# A nanobody interface on a MarR family regulator

Target sequence: MDWQRQLNVLLKPLGLTQPQFAILAVCGWLTRDCEQITQHSIANFTGMDRMHISQIVSRLERDGLIEKRIDPQDQRANLLSLSKEGLAQLRIAMPVVEAFDTAFFVKTASRD

Starting nanobody (VHH): AVQLQASGGGFVQPGGSLRLSCAASGFTSSIYMMGWFRQAPGKEREFVSAIIWDTGLTYYADSVKGRFTISRDNSKNTVYLQMNSLRAEDTATYYCAAAKKPGILGPSNFDYWGQGTQVTVSS

Modelled complex:
């Protein structure tokens, strides 16, 4: 069972998929100084497809975890930030993901 | 319908411990997860901890991680919250809650609520 599939099982109780968690985590990292970012920033940081990022961001906004605002300096772009609820959910999920990654990569390394 | 009865609150000195209990009755087969929220005067109700009924997976708010432990007794349909190293900021009414479905760990995702039990941490 692959890493993404197993991680999706652990994130499901939180109402998240692995790609949704990844976008939340990147948003948290890129906005750690209370700054806002764009979907372009996420795409540049992750290398993910822009259409896929847009779909995930829209889902996260609908769930109340990410907020969008029109960039006052470029009205063709939206600024993104974590909501209070989004930050709280990220802080709950992060230790779970970190513990899983540690256990997964230790097991994989020892199979040989 | 599911009824939740929380108990175990009280007064305790900083650094002390309390154990909260929440017994579920009624249509308990509908429960996906149970958890604890708390609300201090003038503040919003906030997530504390949850446990998935079938798997035993646990989740904690950052503010209580390492100090609080949630557990479940399947034979009694009861969850417990062991609260250690209590601080003044832990003073709140603690509510047991249950959700029928996975989702964001906020009050709107939880379908059933207990009456609450008061925890006061003061010297």
């Amino acid at each position: 069972m692959d890493w993404q599939r197993q991680l999706n099982v652990l994130l499901k109780p939180l109402g998240l998929t692995q790609p949704q968690f990844a976008i939340l985590a990147v948003c948290g990292w890129l906005t750690r100084d209370c700054e806002q970012i764009t979907q372009h920033s996420i795409a540049n940081f992750t290398g993910m497809d822009r259409m896929h990022i847009s779909q995930i961001v829209s889902r996260l906004e609908r769930d109340g975890l990410i907020e969008k605002r029109i960039d006052p300096q470029d009205q063709r772009a939206n600024l993104l930030s974590l909501s209070k609820e989004g930050l709280a959910q990220l802080r709950i999920a992060m230790p779970v993901v970190e513990a899983f990654d540690t256990a997964f990569f230790v097991k994989t390394a020892s199979r040989d | 319908a599911v009824q939740l009865q929380a108990s175990g609150g009280g007064f305790v000195q900083p650094g002390g411990s309390l154990r909260l209990s929440c017994a579920a009755s009624g249509f308990t087969s509908s429960i996906y997860m149970m958890g604890w929220f708390r609300q201090a005067p003038g503040k919003e109700r906030e997530f504390v901890s949850a446990i998935i009924w079938d798997t035993g997976l646990t989740y904690y708010a950052d503010s209580v991680k390492g100090r609080f432990t949630i557990s479940r007794d399947n034979s009694k349909n009861t969850v417990y919250l062991q609260m250690n190293s209590l601080r003044a900021e832990d003073t709140a009414t603690y509510y047991c809650a249950a959700a029928k479905k996975p989702g964001i760990l906020g009050p709107s995702n939880f379908d059933y609520w207990g009456q609450g039990t008061q925890v006061t941490v003061s010297s």

The target is a MarR family winged helix-turn-helix transcriptional regulator from Pseudomonadota, or possibly one domain of it. Every structure here is predicted, and every binding outcome is computed from those structures rather than measured. Numbering runs sequentially along each chain, without an antibody scheme.

The site is largely hydrophobic. Target Leu10, Pro13 and Leu14 lie at the end of one helix, beside Gln89, Ile92 and Val96 on another and Leu65 in a loop. The starting binder surrounds target Pro13 with residues from all three CDRs, while its framework meets target Arg91, Ile92 and Pro95. Each mutant is built on the incumbent, the best design so far, and compared with it.

## The CDR loops at the helix end

For Ile104Tyr/Leu105Arg in CDR3, the predicted affinity shows a steep decline from the incumbent, at this point the starting design. Binder Ile104 rests against target Leu65 and Gln89, while Leu105 lies on target Leu14 and Ile92 and hydrogen-bonds through its backbone to Gln89. The mutant cannot be placed reliably. A bulky ring or a charge could each disturb this mostly nonpolar patch, but their effects are not separated.

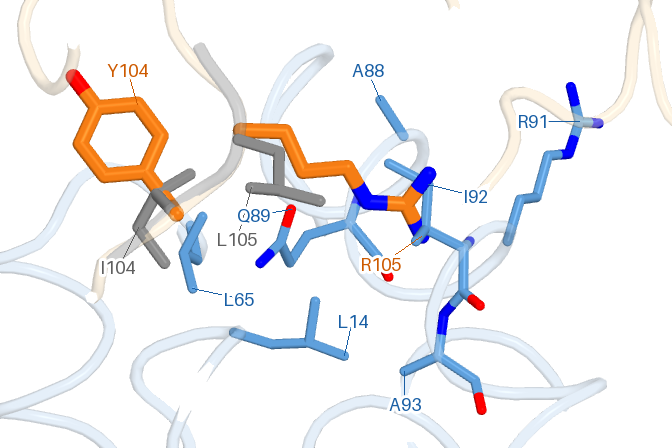
Ile104Tyr/Leu105Arg near target Leu14, Leu65, Gln89 and Ile92, with old side chains in gray, new ones in orange and target residues in blue. The close-ups each come from a single predicted structure, whose polar contacts are dashed; the text counts only contacts that most of the models share.

After Tyr32Thr in CDR1, the binder is expected to hold the target far more loosely than the incumbent does. The tyrosine lies against target Pro13, and with threonine the model finds no convincing arrangement. Aromatic rings pair well with proline rings, and a short, branched side chain probably cannot supply that surface.

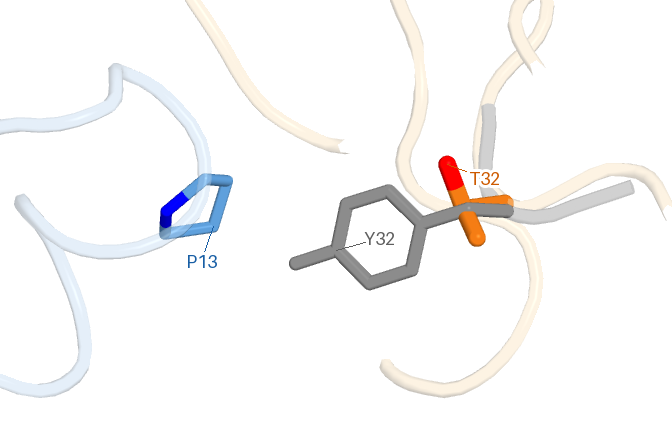
Tyr32Thr beside target Pro13.

By the model's reckoning, Met33Ile/Tyr59Val binds about as well as the incumbent, which stays in place. Position 33 in CDR1 only grazes target Pro13 with either side chain. In CDR2, Tyr59 touches target Pro13, Leu14, Ile92 and Val96 and hydrogen-bonds to the Leu10 backbone, whereas valine keeps only Leu14 and Ile92. New contacts, from binder Leu57 to target Val96 and binder Ile104 to target Gly15, may offset the loss.

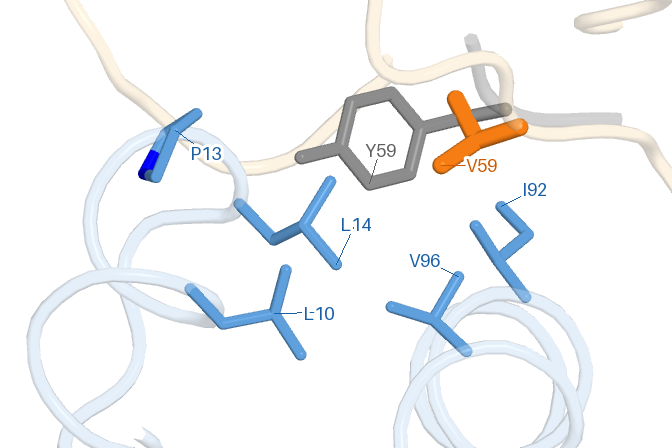
Tyr59Val among target Leu10, Pro13, Leu14, Ile92 and Val96.

The Gly103Arg mutant is predicted to be a far weaker binder than the incumbent. Gly103 in CDR3 forms a main-chain hydrogen bond with the backbone of target Pro13, and the arginine version has no dependable bound structure. Glycine allows close approach and unusual backbone angles, either of which this bond may need.

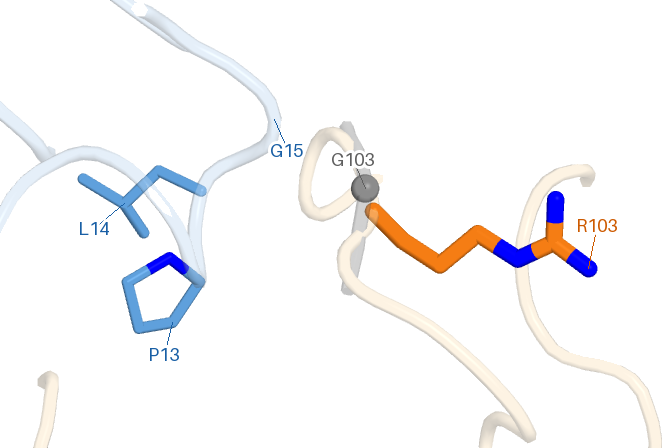
Gly103Arg next to target Pro13, Leu14 and Gly15.

Under Pro102Met, the computed affinity falls sharply. This CDR3 proline also sits against target Pro13, and where the methionine mutant would dock is uncertain. Proline restricts its own backbone, so a flexible replacement plausibly costs both a compact contact and the shape of the loop.

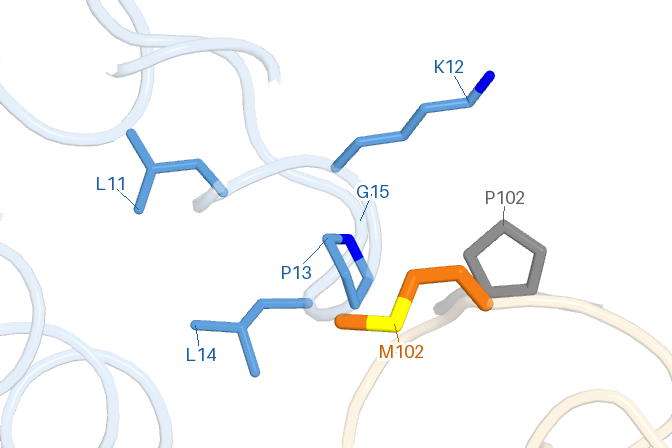
Pro102Met alongside the target stretch from Leu11 to Gly15.

For Tyr59Phe, the predicted affinity shows no real departure from the incumbent, and the substitution is not kept. Phenylalanine preserves the ring contacts with target Pro13, Leu14, Ile92 and Val96 but has no hydroxyl to bond with the Leu10 backbone. This clean comparison suggests that the hydrogen bond contributes little.

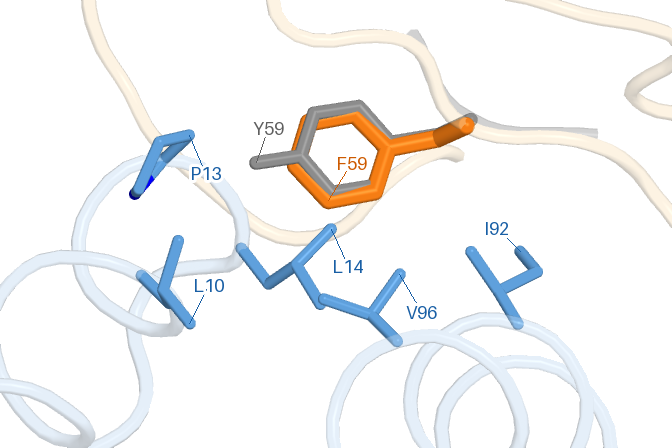
Tyr59Phe with target Leu10, Pro13, Leu14, Ile92 and Val96.

After Tyr32Arg, the modelled grip on the target is much looser than the incumbent's. The ring that met target Pro13 is gone, and no trustworthy complex emerges. Since long arginine and short threonine both fare badly, length alone seems no substitute for an aromatic face.

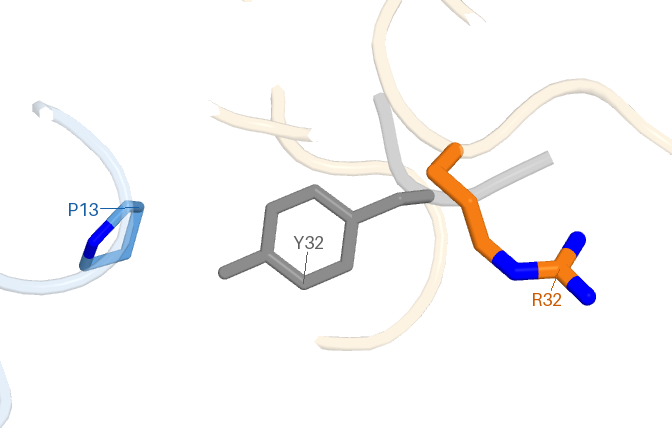
Tyr32Arg beside target Pro13.

## CDR2 and its neighbours on the hydrophobic patch

The model rates Ile52Leu a stronger binder than the starting design, and it becomes the incumbent. Both isomers contact target Pro13 from CDR2, but leucine branches farther from the backbone, and binder Met33 now settles against Pro13 too. A closer fit around the proline may explain the gain. It comes even though binder Leu57 loses its packing with target Leu10, Tyr59 loses its hydrogen bond there, and framework Glu44 approaches the like-charged target Glu85.

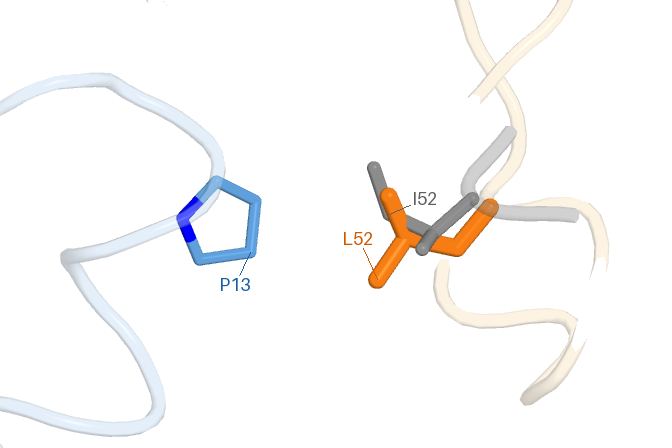
Ile52Leu beside target Pro13.

The Tyr59Val mutant, now made with Leu52 present, is predicted to bind far more weakly than the incumbent. Tyrosine spans target Pro13, Leu14, Ile92 and Val96, while the valine version cannot be positioned with any certainty. Valine is tolerated alongside binder Ile33 and Ile52, so the need for a ring apparently depends on the neighbours. The two backgrounds differ at both positions, and either could be responsible.

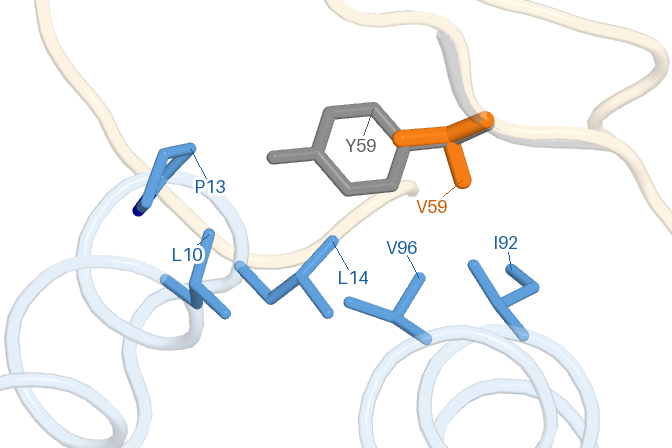
Tyr59Val facing target Leu10, Pro13, Leu14, Ile92 and Val96.

Under Gly103Gln, the expected affinity drops far below the incumbent's. Glycine supplies the backbone bond to target Pro13, and with glutamine the binding geometry is unresolved. Because glutamine is neutral, the trouble it shares with arginine is more likely bulk or backbone shape than charge.

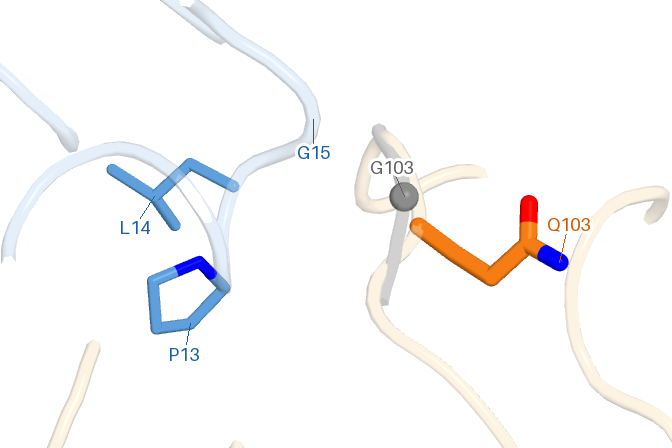
Gly103Gln next to target Pro13, Leu14 and Gly15.

For Tyr32Phe/Ile104Pro, the computed affinity shows a large decline. In the incumbent, Tyr32 meets target Pro13 and Ile104 meets target Leu65 and Gln89, but the mutant yields no reliable contacts to compare. Phenylalanine keeps the ring, whereas proline removes a backbone NH and constrains CDR3. Chemistry makes proline the likelier cause, although this pair cannot establish it.

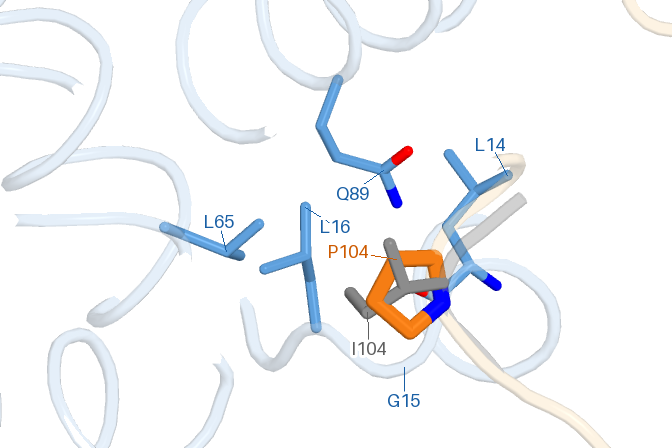
Ile104Pro near target Leu14, Gly15, Leu16, Leu65 and Gln89.

After Leu57Phe/Thr58Pro in CDR2, the binder is predicted to hold the target more tightly than the incumbent does, and both substitutions are carried forward with Leu52. Leu57 only brushes target Leu10, whereas Phe57 lies against target Val96. Position 58 has no persistent target contact before or after. The ring may extend the hydrophobic interface and the proline may steady the backbone, but neither can be credited alone.

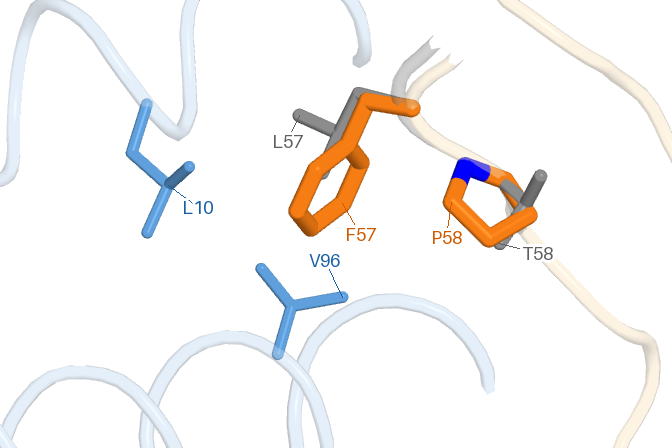
Leu57Phe/Thr58Pro with target Leu10 and Val96.

## The edges of the site and the CDR3 contacts

By the model's reckoning, Gly106Arg is a stronger binder than the incumbent and takes its place. The CDR3 glycine makes no lasting contact, while arginine forms a salt bridge with target Glu85 and a hydrogen bond to the backbone of target Asp63. Binder Pro102 also gains contact with target Lys12, and binder Ile104 with target Gly15. A long, positive side chain appears well suited to this acidic edge.

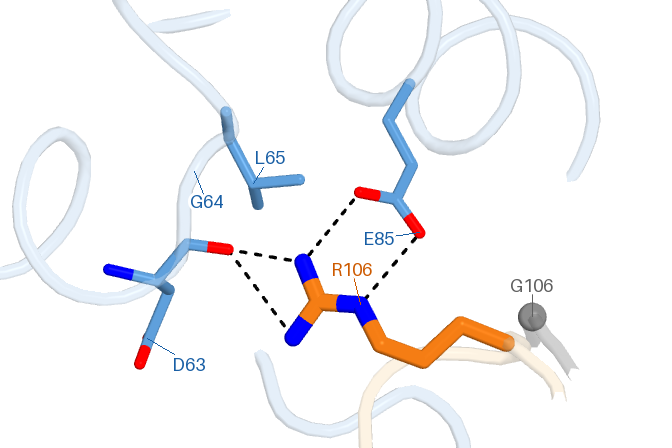
Gly106Arg near target Asp63, Gly64, Leu65 and Glu85.

The Phe57Tyr mutant is essentially no different from the incumbent in predicted binding, so Phe57 stays. Either ring rests on target Val96, and the added hydroxyl finds no evident partner. The shared aromatic surface seems to be what this position uses.

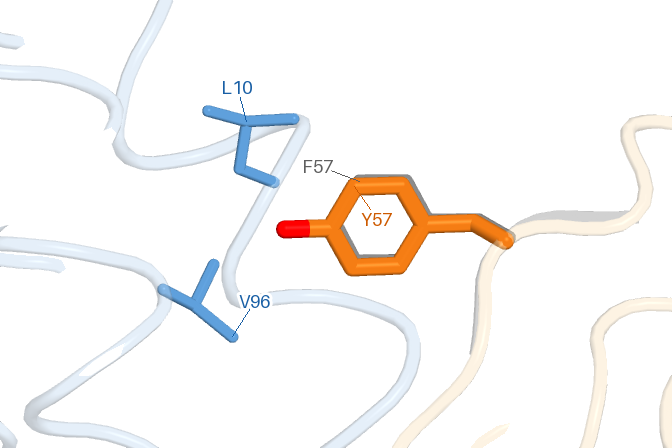
Phe57Tyr with target Leu10 and Val96.

Under Arg106His, the modelled affinity moves downward, and arginine is retained. Histidine only skims target Glu85, losing both the salt bridge and the bond to the Asp63 backbone, while binder Glu44 again comes close to Glu85. Histidine is shorter and mostly uncharged at neutral pH, which supports the inference that reach and charge matter here.

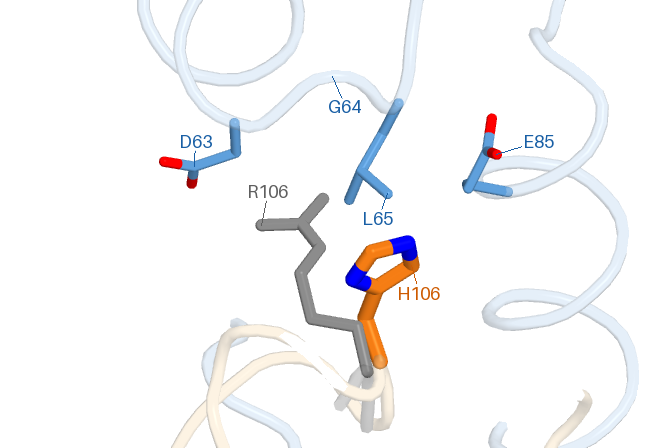
Arg106His near target Asp63, Gly64, Leu65 and Glu85.

For Leu105His, the predicted affinity declines from the incumbent's. Histidine keeps the contact with target Leu14 and the main-chain bond to target Gln89, but gives up target Ile92. It gains a hydrogen bond to the backbone of target Pro13, while binder Gly103 loses its own. Trading one hydrogen bond for another probably leaves the lost hydrophobic contact uncompensated.

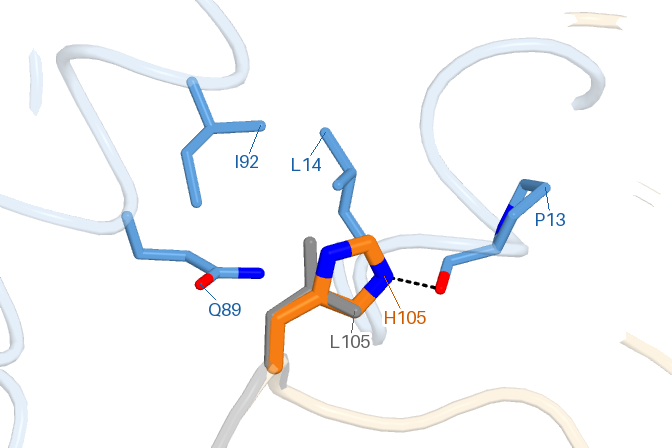
Leu105His among target Pro13, Leu14, Gln89 and Ile92.

After Tyr32Phe/Gly103Tyr, the binder is expected to hold on far more loosely than the incumbent does. Phe32 still lies against target Pro13, but Tyr103 lacks the backbone bond and makes only glancing contact with target Pro13, Leu14 and Gly15. The other Gly103 mutants point to that position as the likely cause, although Tyr32Phe is never tested alone.

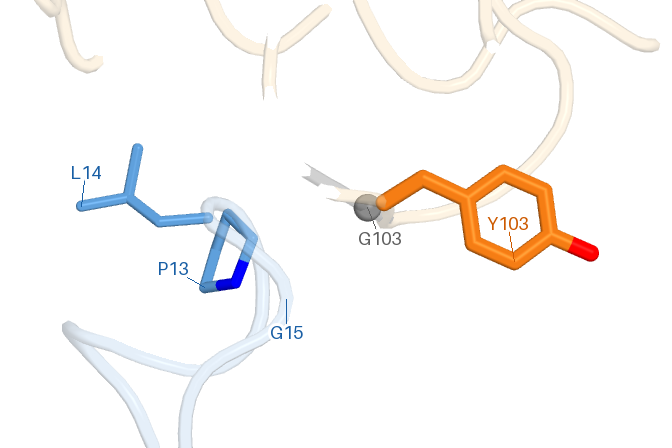
Gly103Tyr next to target Pro13, Leu14 and Gly15.

## The whole interface

The best design of the series carries Ile52Leu/Leu57Phe/Thr58Pro/Gly106Arg. Its interface is modelled with confidence, and its predicted binding is far stronger than that of the starting nanobody.

Final sequence: AVQLQASGGGFVQPGGSLRLSCAASGFTSSIYMMGWFRQAPGKEREFVSAILWDTGFPYYADSVKGRFTISRDNSKNTVYLQMNSLRAEDTATYYCAAAKKPGILRPSNFDYWGQGTQVTVSS

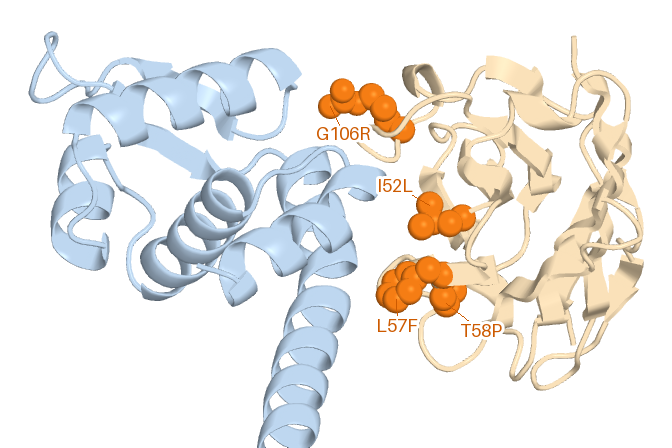
The final complex, with the target in pale blue, the binder in pale orange and the side chains that differ from the start as orange spheres.

The predictions favor a binder that closely encloses target Pro13. That means tyrosine at binder position 32, leucine over isoleucine at 52 with Met33 alongside, proline at 102, and glycine at 103 for the backbone hydrogen bond.

Across target Leu14, Ile92 and Val96, they favor nonpolar surface. Leucine suits binder position 105, and an aromatic ring is the safer choice at 59. Either phenylalanine or tyrosine serves at 57, tested only with Pro58. At the acidic edge, they favor Arg106 reaching target Glu85 and the Asp63 backbone.

They disfavor threonine or arginine at binder position 32, methionine at 102, every side chain tried at 103, histidine at 105 or 106, and valine at 59 when Met33 and Leu52 are present. Ile104 is prudent to keep, although its replacements are seen only in double mutants.